Side-chain replacements in a nanobody against TonB

The target is the energy transducer TonB from Trinickia, possibly a single domain of it.

Target sequence: MAKQPPSASASSSAIPEHQASAVVASEAQTEPIFNAAYLHNPAPDYPPMALQRRWEGTVLLKVRVLADGRAEQVTVITSSGHASLDDAAVQAVTAWRFIPARRAGEAIDGWVHVPLVFKAE

Starting nanobody, numbered sequentially: QVQLVESGGGLVQAGGSLRLSCAASGRTFSINTMGWFRQAPGKERDIVAAINLATGNTYYADSVKGRFTISRDNAKNTVYLQMNSLKPEDTAVYYCNANLLIVRRGRLEESWGQGTQVTVSS

Structure prediction before any mutation:
């Protein structure tokens, strides 16, 4: 019987019966984290034409973060109203690194929402 | 646009406790994640703990798990780091960080506090 790496075993052993909601329950699951400076995550490039035209808006992304910290899937769930801003956000976040979700101390695949606010100063 | 003010550092003997505070002011509604980082002399700044302000989910570096607790007072826009069972290797300048998700001219905004010294004597 081969030993699975932590990322492979995380999603298959739920214990839904016991919900002892201590402050930090043993089945508590964390969310991926994406602090930009610490993880060296570059900002999206502000598209030059959008910046010149002073297009602004908020892009809400939903990101599937693998147990190794890579983004596997990045989806726009709320558009900024400008496709170029949305595309820039997706392109940047797809290359980001994340602190992965954890369950019972082990890294697992998880989801996180990433809201990005474009401001043309 | 966001100011962070840390407090609560000091000198403590090994095994003791301290509670750090970081008060955020300004455009605090745009903060996604707040966290604590520390830097010992000659070392890189390392993450200690972080909290997502929308969900309350937390992260801890392995070296502090079980000893440190990060929490937030939503009404005061303040995060805390409760540090228990302190060790000499916890000696460092502790910095508060707020990661803003605002994109301007190809950068994400973030804010750092000026740091508070924690010294743990043996």
């Amino acid at each position: 019987m081969a030993k699975q790496p932590p990322s492979a075993s995380a999603s298959s052993s739920a214990i839904p019966e016991h919900q002892a909601s201590a402050v930090v329950a043993s089945e508590a699951q964390t969310e991926p984290i994406f602090n930009a400076a610490y993880l060296h995550n570059p900002a999206p490039d502000y598209p030059p034409m959008a910046l010149q035209r002073r297009w602004e808006g908020t892009v809400l992304l939903k990101v599937r973060v693998l147990a190794d910290g890579r983004a596997e899937q990045v989806t726009v769930i709320t558009s900024s109203g400008h496709a170029s801003l949305d595309d820039a956000a997706v392109q940047a976040v797809t290359a980001w690194r994340f602190i992965p979700a954890r369950r019972a101390g082990e890294a697992i695949d998880g989801w996180v929402h990433v809201p990005l606010v474009f401001k043309a100063e | 646009q966001v100011q962070l003010v840390e407090s609560g550092g000091g000198l403590v003997q090994a095994g003791g406790s301290l509670r750090l505070s970081c008060a955020a002011s300004g455009r605090t509604f745009s903060i996604n994640t707040m966290g604590w980082f520390r830097q010992a002399p000659g070392k890189e700044r390392d993450i200690v703990a972080a909290i997502n302000l929308a969900t309350g989910n937390t992260y801890y570096a392995d070296s502090v798990k079980g000893r440190f607790t990060i929490s937030r007072d939503n009404a005061k826009n303040t995060v805390y780091l409760q540090m228990n069972s302190l060790k000499p290797e916890d000696t460092a300048v502790y910095y508060c960080n707020a990661n803003l998700l605002i994109v301007r001219r190809g950068r994400l905004e973030e804010s750092w506090g000026q740091g508070t010294q924690v010294t743990v004597s043996s």

All structures and binding effects here are predictions from modelled complexes, not measurements.

1. Carrying T58L in CDR2 and V103Y in CDR3, the binder is predicted to bind worse than the starting design, our reference. Both replacements add bulk, but neither design has a reliably modelled position on TonB, so contacts cannot explain the loss. The reference stays.

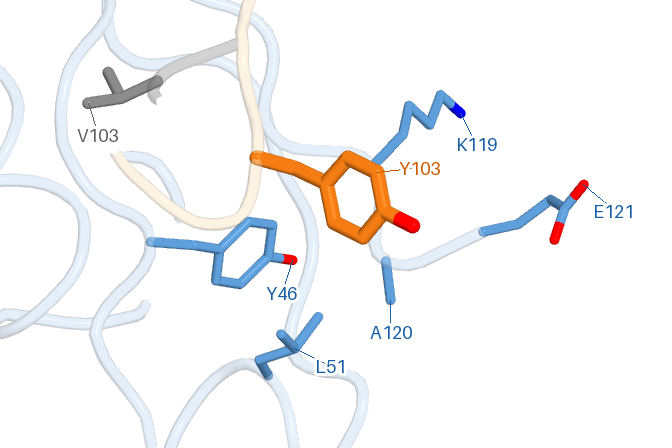
V103Y near target Tyr46, Leu51 and Lys119, with the old binder laid onto the new pose (old side chain gray, new orange, target residues blue). In every panel, a dashed line is a polar contact in that particular model; the text counts only contacts that most of the models share.

2. In a word, the prediction for L101V with I102F is "worse". These CDR3 neighbors stay hydrophobic, one shrinking and the other becoming aromatic. The binding mode remains uncertain, and neither is kept.

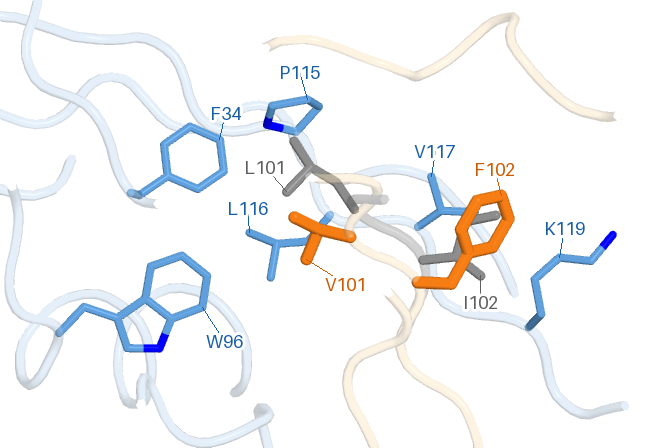
L101V and I102F with target Phe34, Trp96, Leu116 and Lys119.

3. Variant Y59V with V103I shows a probable loss in predicted affinity. CDR2 gives up an aromatic ring and CDR3 gains one carbon, with no dependable contacts to interpret. The reference is unchanged.

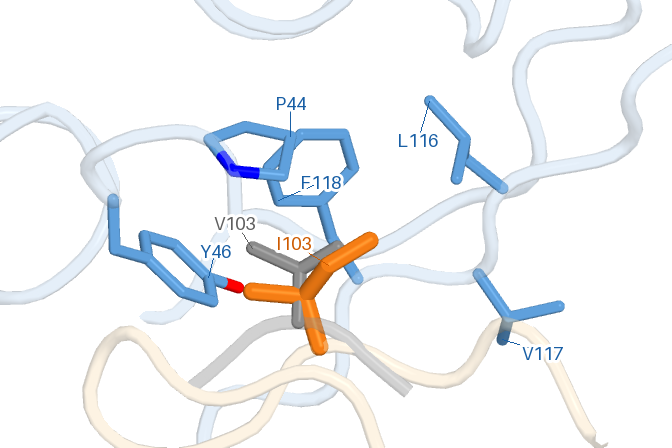
V103I with target Pro44, Tyr46 and Phe118.

4. With N57H in CDR2 and V103W in CDR3, the binder is expected to bind worse than the reference. Both introduce rings, and the complex stays unresolved, so both are dropped. Every enlargement of binder Val103 so far has lost or probably lost, though always alongside another replacement.

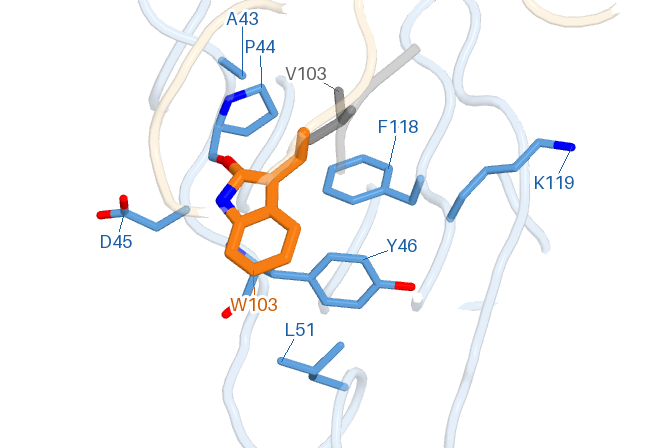
V103W with target Pro44, Tyr46, Leu51 and Phe118.

5. The computed verdict on R104K with L108V is "worse". These conservative CDR3 replacements preserve a positive charge and shorten a hydrophobic side chain. No trustworthy interface emerges to explain the result, and the reference stands.

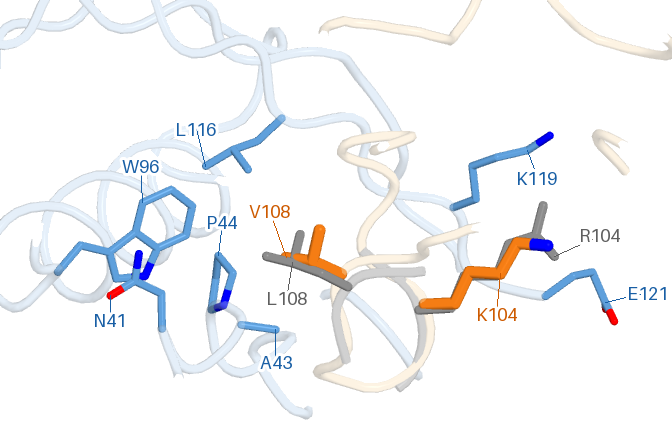
L108V and R104K with target Ala43, Trp96, Lys119 and Glu121.

6. Variant L101I with R105F loses predicted affinity. In CDR3, one replacement moves a branch closer to the backbone and the other trades a charge for a ring. Docking is still uncertain, and both are discarded.

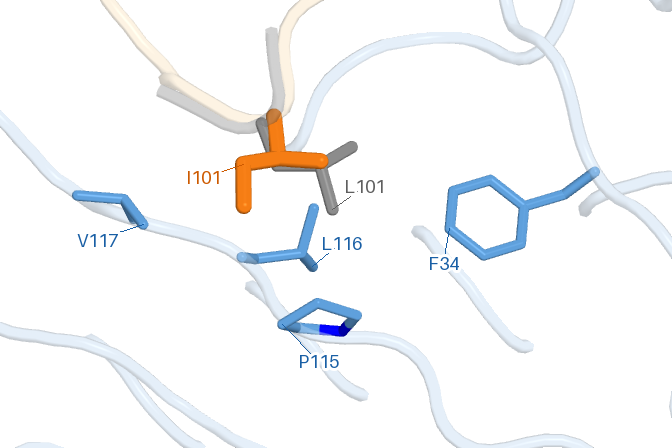
L101I with target Phe34, Pro115, Leu116 and Val117.

7. Carrying L101V and V103T, the binder is predicted to fall behind the reference. Both reduce the hydrophobic surface of CDR3, which may matter, but no reliable contacts confirm it. Neither is kept.

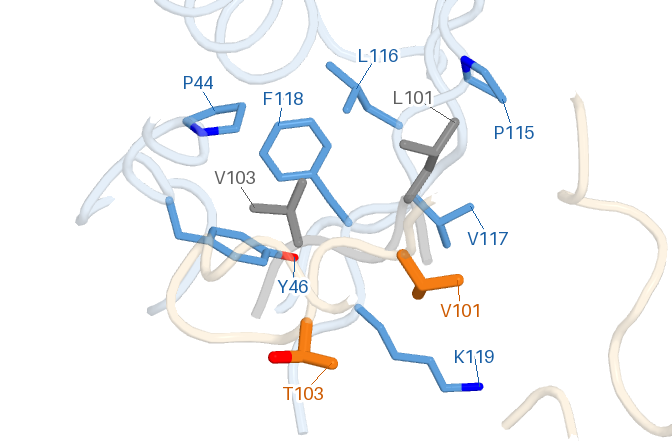
V103T and L101V with target Pro44, Leu116, Val117 and Phe118.

8. For R104E with R107S, the one-word prediction is "worse". CDR3 loses two positive charges and gains a negative one. Without a settled binding mode, the loss cannot be traced to particular target residues, and the reference holds.

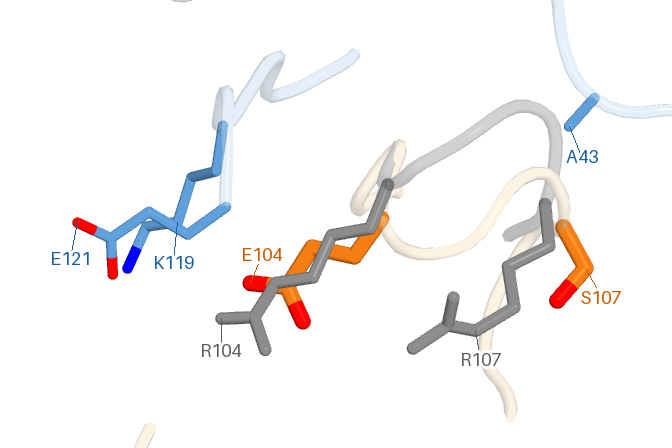
R104E and R107S with target Ala43, Lys119 and Glu121.

9. Variant N32F with N99Q shows a large gain in predicted affinity. Where the asparagines had no reliable contacts, a well-defined interface now appears. In CDR1, binder Phe32 lies against target Phe34 and Pro115, nonpolar partners that suit an aromatic ring. In CDR3, binder Gln99 meets target Phe34 and Ala36 and hydrogen-bonds to the Ala36 backbone, perhaps because it reaches farther than asparagine. The pair shares the credit, and this variant becomes the reference.

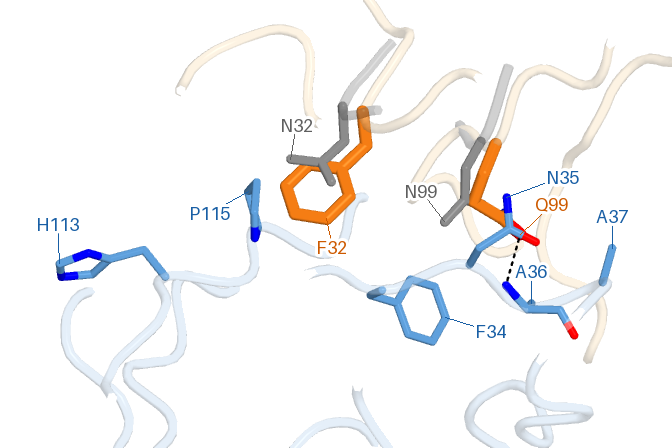
N99Q and N32F with target Phe34, Ala36 and Pro115.

10. With R104Y and G106A in CDR3, the binder is expected to bind far worse than the reference. Binder Arg104 rests against target Lys119 in the reference, while binder Gly106 grazes target Ala43, Pro44 and Tyr46. The variant loses its defined binding mode. Tyrosine may substitute poorly for the flexible arginine, or alanine may crowd or stiffen the loop. Both are rejected.

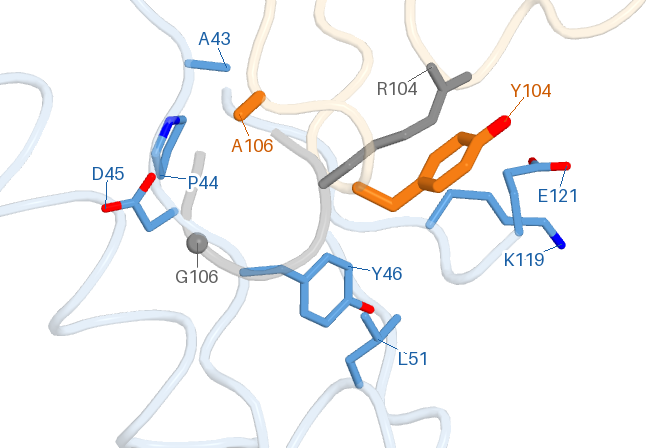
R104Y and G106A with target Ala43, Pro44, Tyr46 and Lys119.

11. Summed up, the prediction for N57Y with Q99F is "far worse". In the reference, binder Asn57 touches target Glu31, and binder Gln99 contacts target Phe34 and bonds to the Ala36 backbone. The variant can no longer be placed reliably. Phenylalanine cannot make that hydrogen bond, a plausible cause, although tyrosine may also be too bulky. The reference stays.

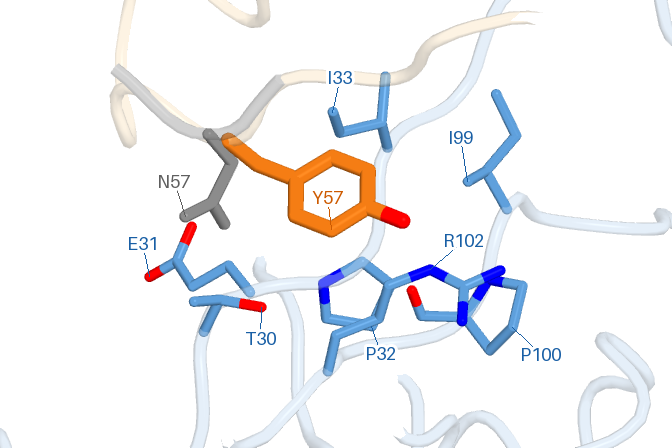
N57Y near target Thr30, Glu31 and Ile33, with the variant laid onto the earlier design's pose.

12. Variant N57S with I102T gives a large rise in predicted affinity. In CDR2, binder Asn57 touched only target Glu31, whereas Ser57 also meets target Thr30 and Ile33 and hydrogen-bonds to the Glu31 backbone. A short polar side chain seems to let the loop settle closer. In CDR3, binder Thr102 keeps isoleucine's contact with target Lys119, and may better suit that polar neighbor.

   Elsewhere, binder Phe37 gains contact with target Ala37, binder Leu101 reaches target Val114, and binder Arg104 forms a salt bridge with target Glu121. The two replacements cannot be separated, and both enter the reference.

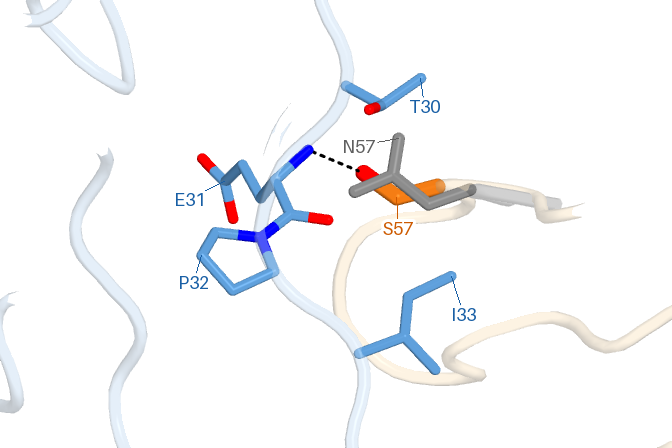
N57S with target Thr30, Glu31, Pro32 and Ile33.

13. Carrying M34V and T55S, the binder is predicted to bind better than the reference. Binder position 34, in CDR1, has no persistent target contact as either residue. In CDR2, binder Ser55 touches target Glu31 just as threonine did. The salt bridge from binder Arg104 to target Glu121 disappears, so it seems dispensable. The contacts do not explain the gain, but both replacements are carried forward.

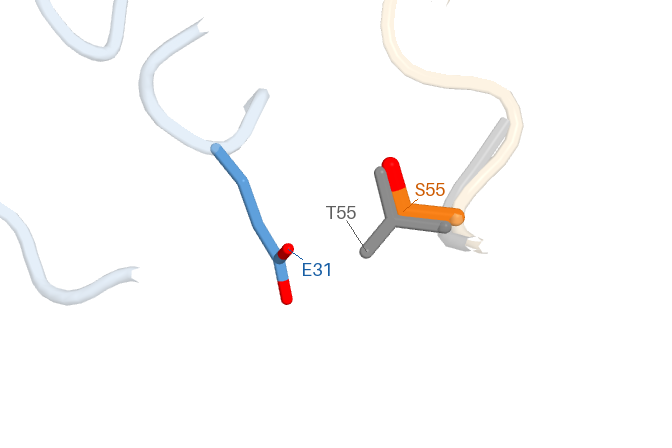
T55S with target Glu31.

14. In a word, F29S with T33S in CDR1 is computed to be "worse". Binder Thr33 hydrogen-bonds to the backbone of target Phe34, whereas Ser33 only brushes target Phe34 and Asn35. Binder position 29 makes no lasting target contact either way, but its ring may support the loop from within. New contacts from binder Val103 to target Leu116 and binder Arg105 to target Leu51 apparently do not compensate. The reference stands.

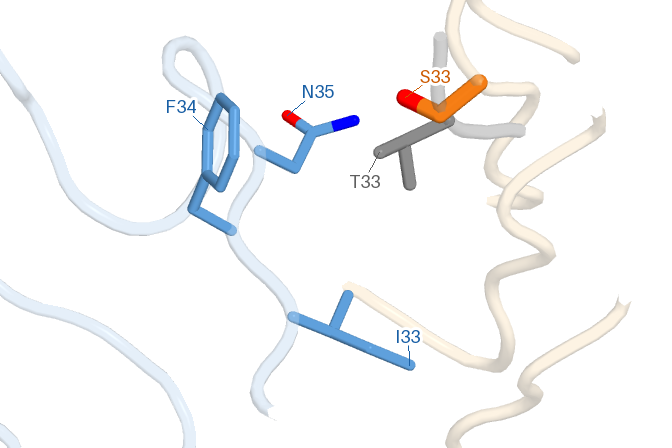
T33S with target Ile33, Phe34 and Asn35.

15. Variant F32W with L108E shows a large loss in predicted affinity. Binder Phe32 sits against target Pro115, while Trp32 meets target Phe34 instead. In CDR3, binder Leu108 covers target Phe34, Ala43 and Trp96, but Glu108 holds no stable contact. The binder shifts, its Leu101 losing target Trp96 and Val114 as its Arg105 gains target Leu51. A charge probably suits this hydrophobic patch poorly, though the larger ring may contribute. Neither is kept.

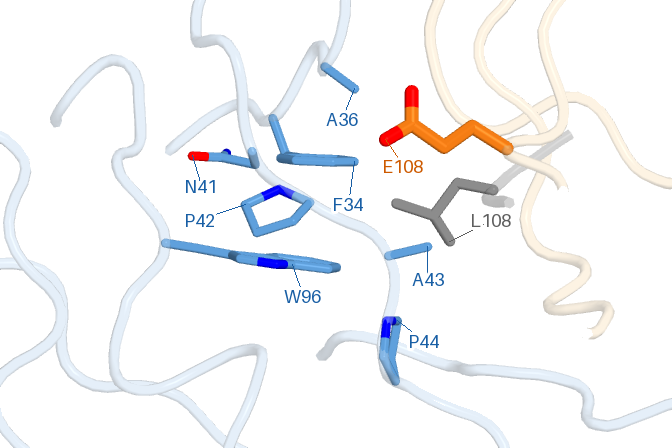
L108E with target Phe34, Ala43, Pro44 and Trp96.

16. With T33S and L53W, the binder is expected to bind about as well as the reference. Here binder Ser33 preserves threonine's hydrogen bond to the target Phe34 backbone, suggesting that F29S contributed to the loss in trial 14. Binder position 53, in CDR2, has no steady contact as leucine or tryptophan.

    Other changes may cancel out. Binder Ala50 gains target Ile33 and binder Asn52 hydrogen-bonds to target Glu31. However, binder Ser57 loses target Ile33, binder Gln99 loses its packing against target Ala36, and binder Arg27 approaches the like-charged target Lys119. The reference is retained.

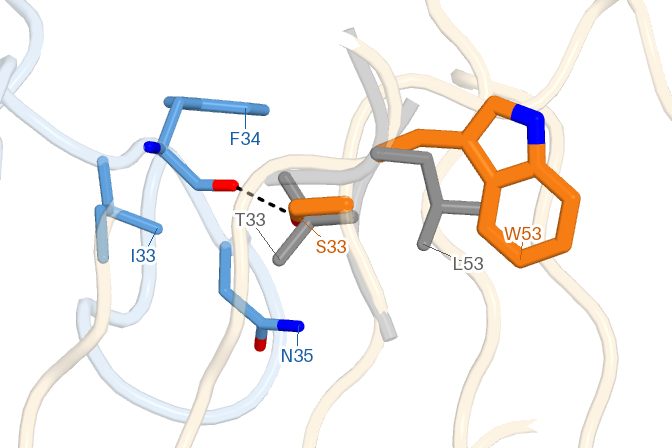
T33S and L53W with target Ile33, Phe34 and Asn35.

The best design is the reference from trial 13, carrying N32F, M34V, T55S, N57S, N99Q and I102T. It is predicted to bind far better than the start, with a confidently modelled interface.

Final sequence: QVQLVESGGGLVQAGGSLRLSCAASGRTFSIFTVGWFRQAPGKERDIVAAINLASGSTYYADSVKGRFTISRDNAKNTVYLQMNSLKPEDTAVYYCNAQLLTVRRGRLEESWGQGTQVTVSS

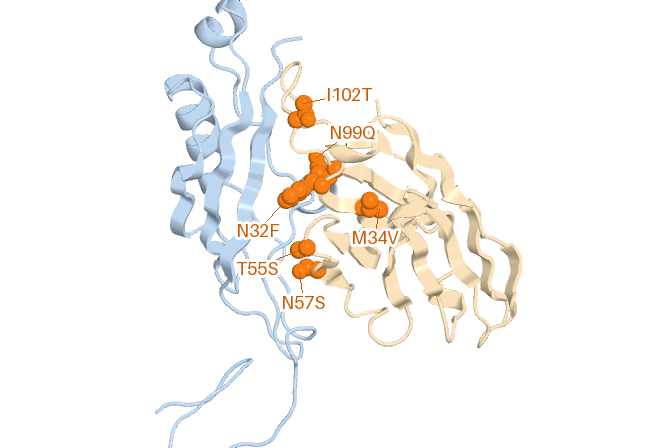
The final complex, with the target pale blue, the binder pale orange and side chains that differ from the start as orange spheres.

The predictions favor a hydrophobic CDR3 that pairs with TonB's strand. Binder Leu101 and Val103 make backbone hydrogen bonds with target Val117, and Val103 also with Lys119. Binder Leu101 and Leu108 cover the patch around target Phe34 and Trp96, while binder Val103 meets target Pro44 and Phe118. Aromatic and aliphatic support comes from binder Phe32 on target Pro115, binder Tyr59 on target Ile99, and framework Phe37, Ile47 and Trp112 around target Ala37 and Tyr38.

They also favor small or slender polar side chains that reach exposed backbone: binder Thr33 to target Phe34, binder Ser57 to target Glu31, and binder Gln99 to target Ala36. Binder Asn97 adds a hydrogen bond to target Asn35, and binder Arg105 a salt bridge to target Glu121.

Because every trial changes two residues, the warnings are inferences. The predictions argue against a charge at binder position 108, aromatic rings at 57, 99 or 104, enlarging Phe32 or Gly106, and removing the ring at 29. They give no support for replacing binder Leu101 or Val103.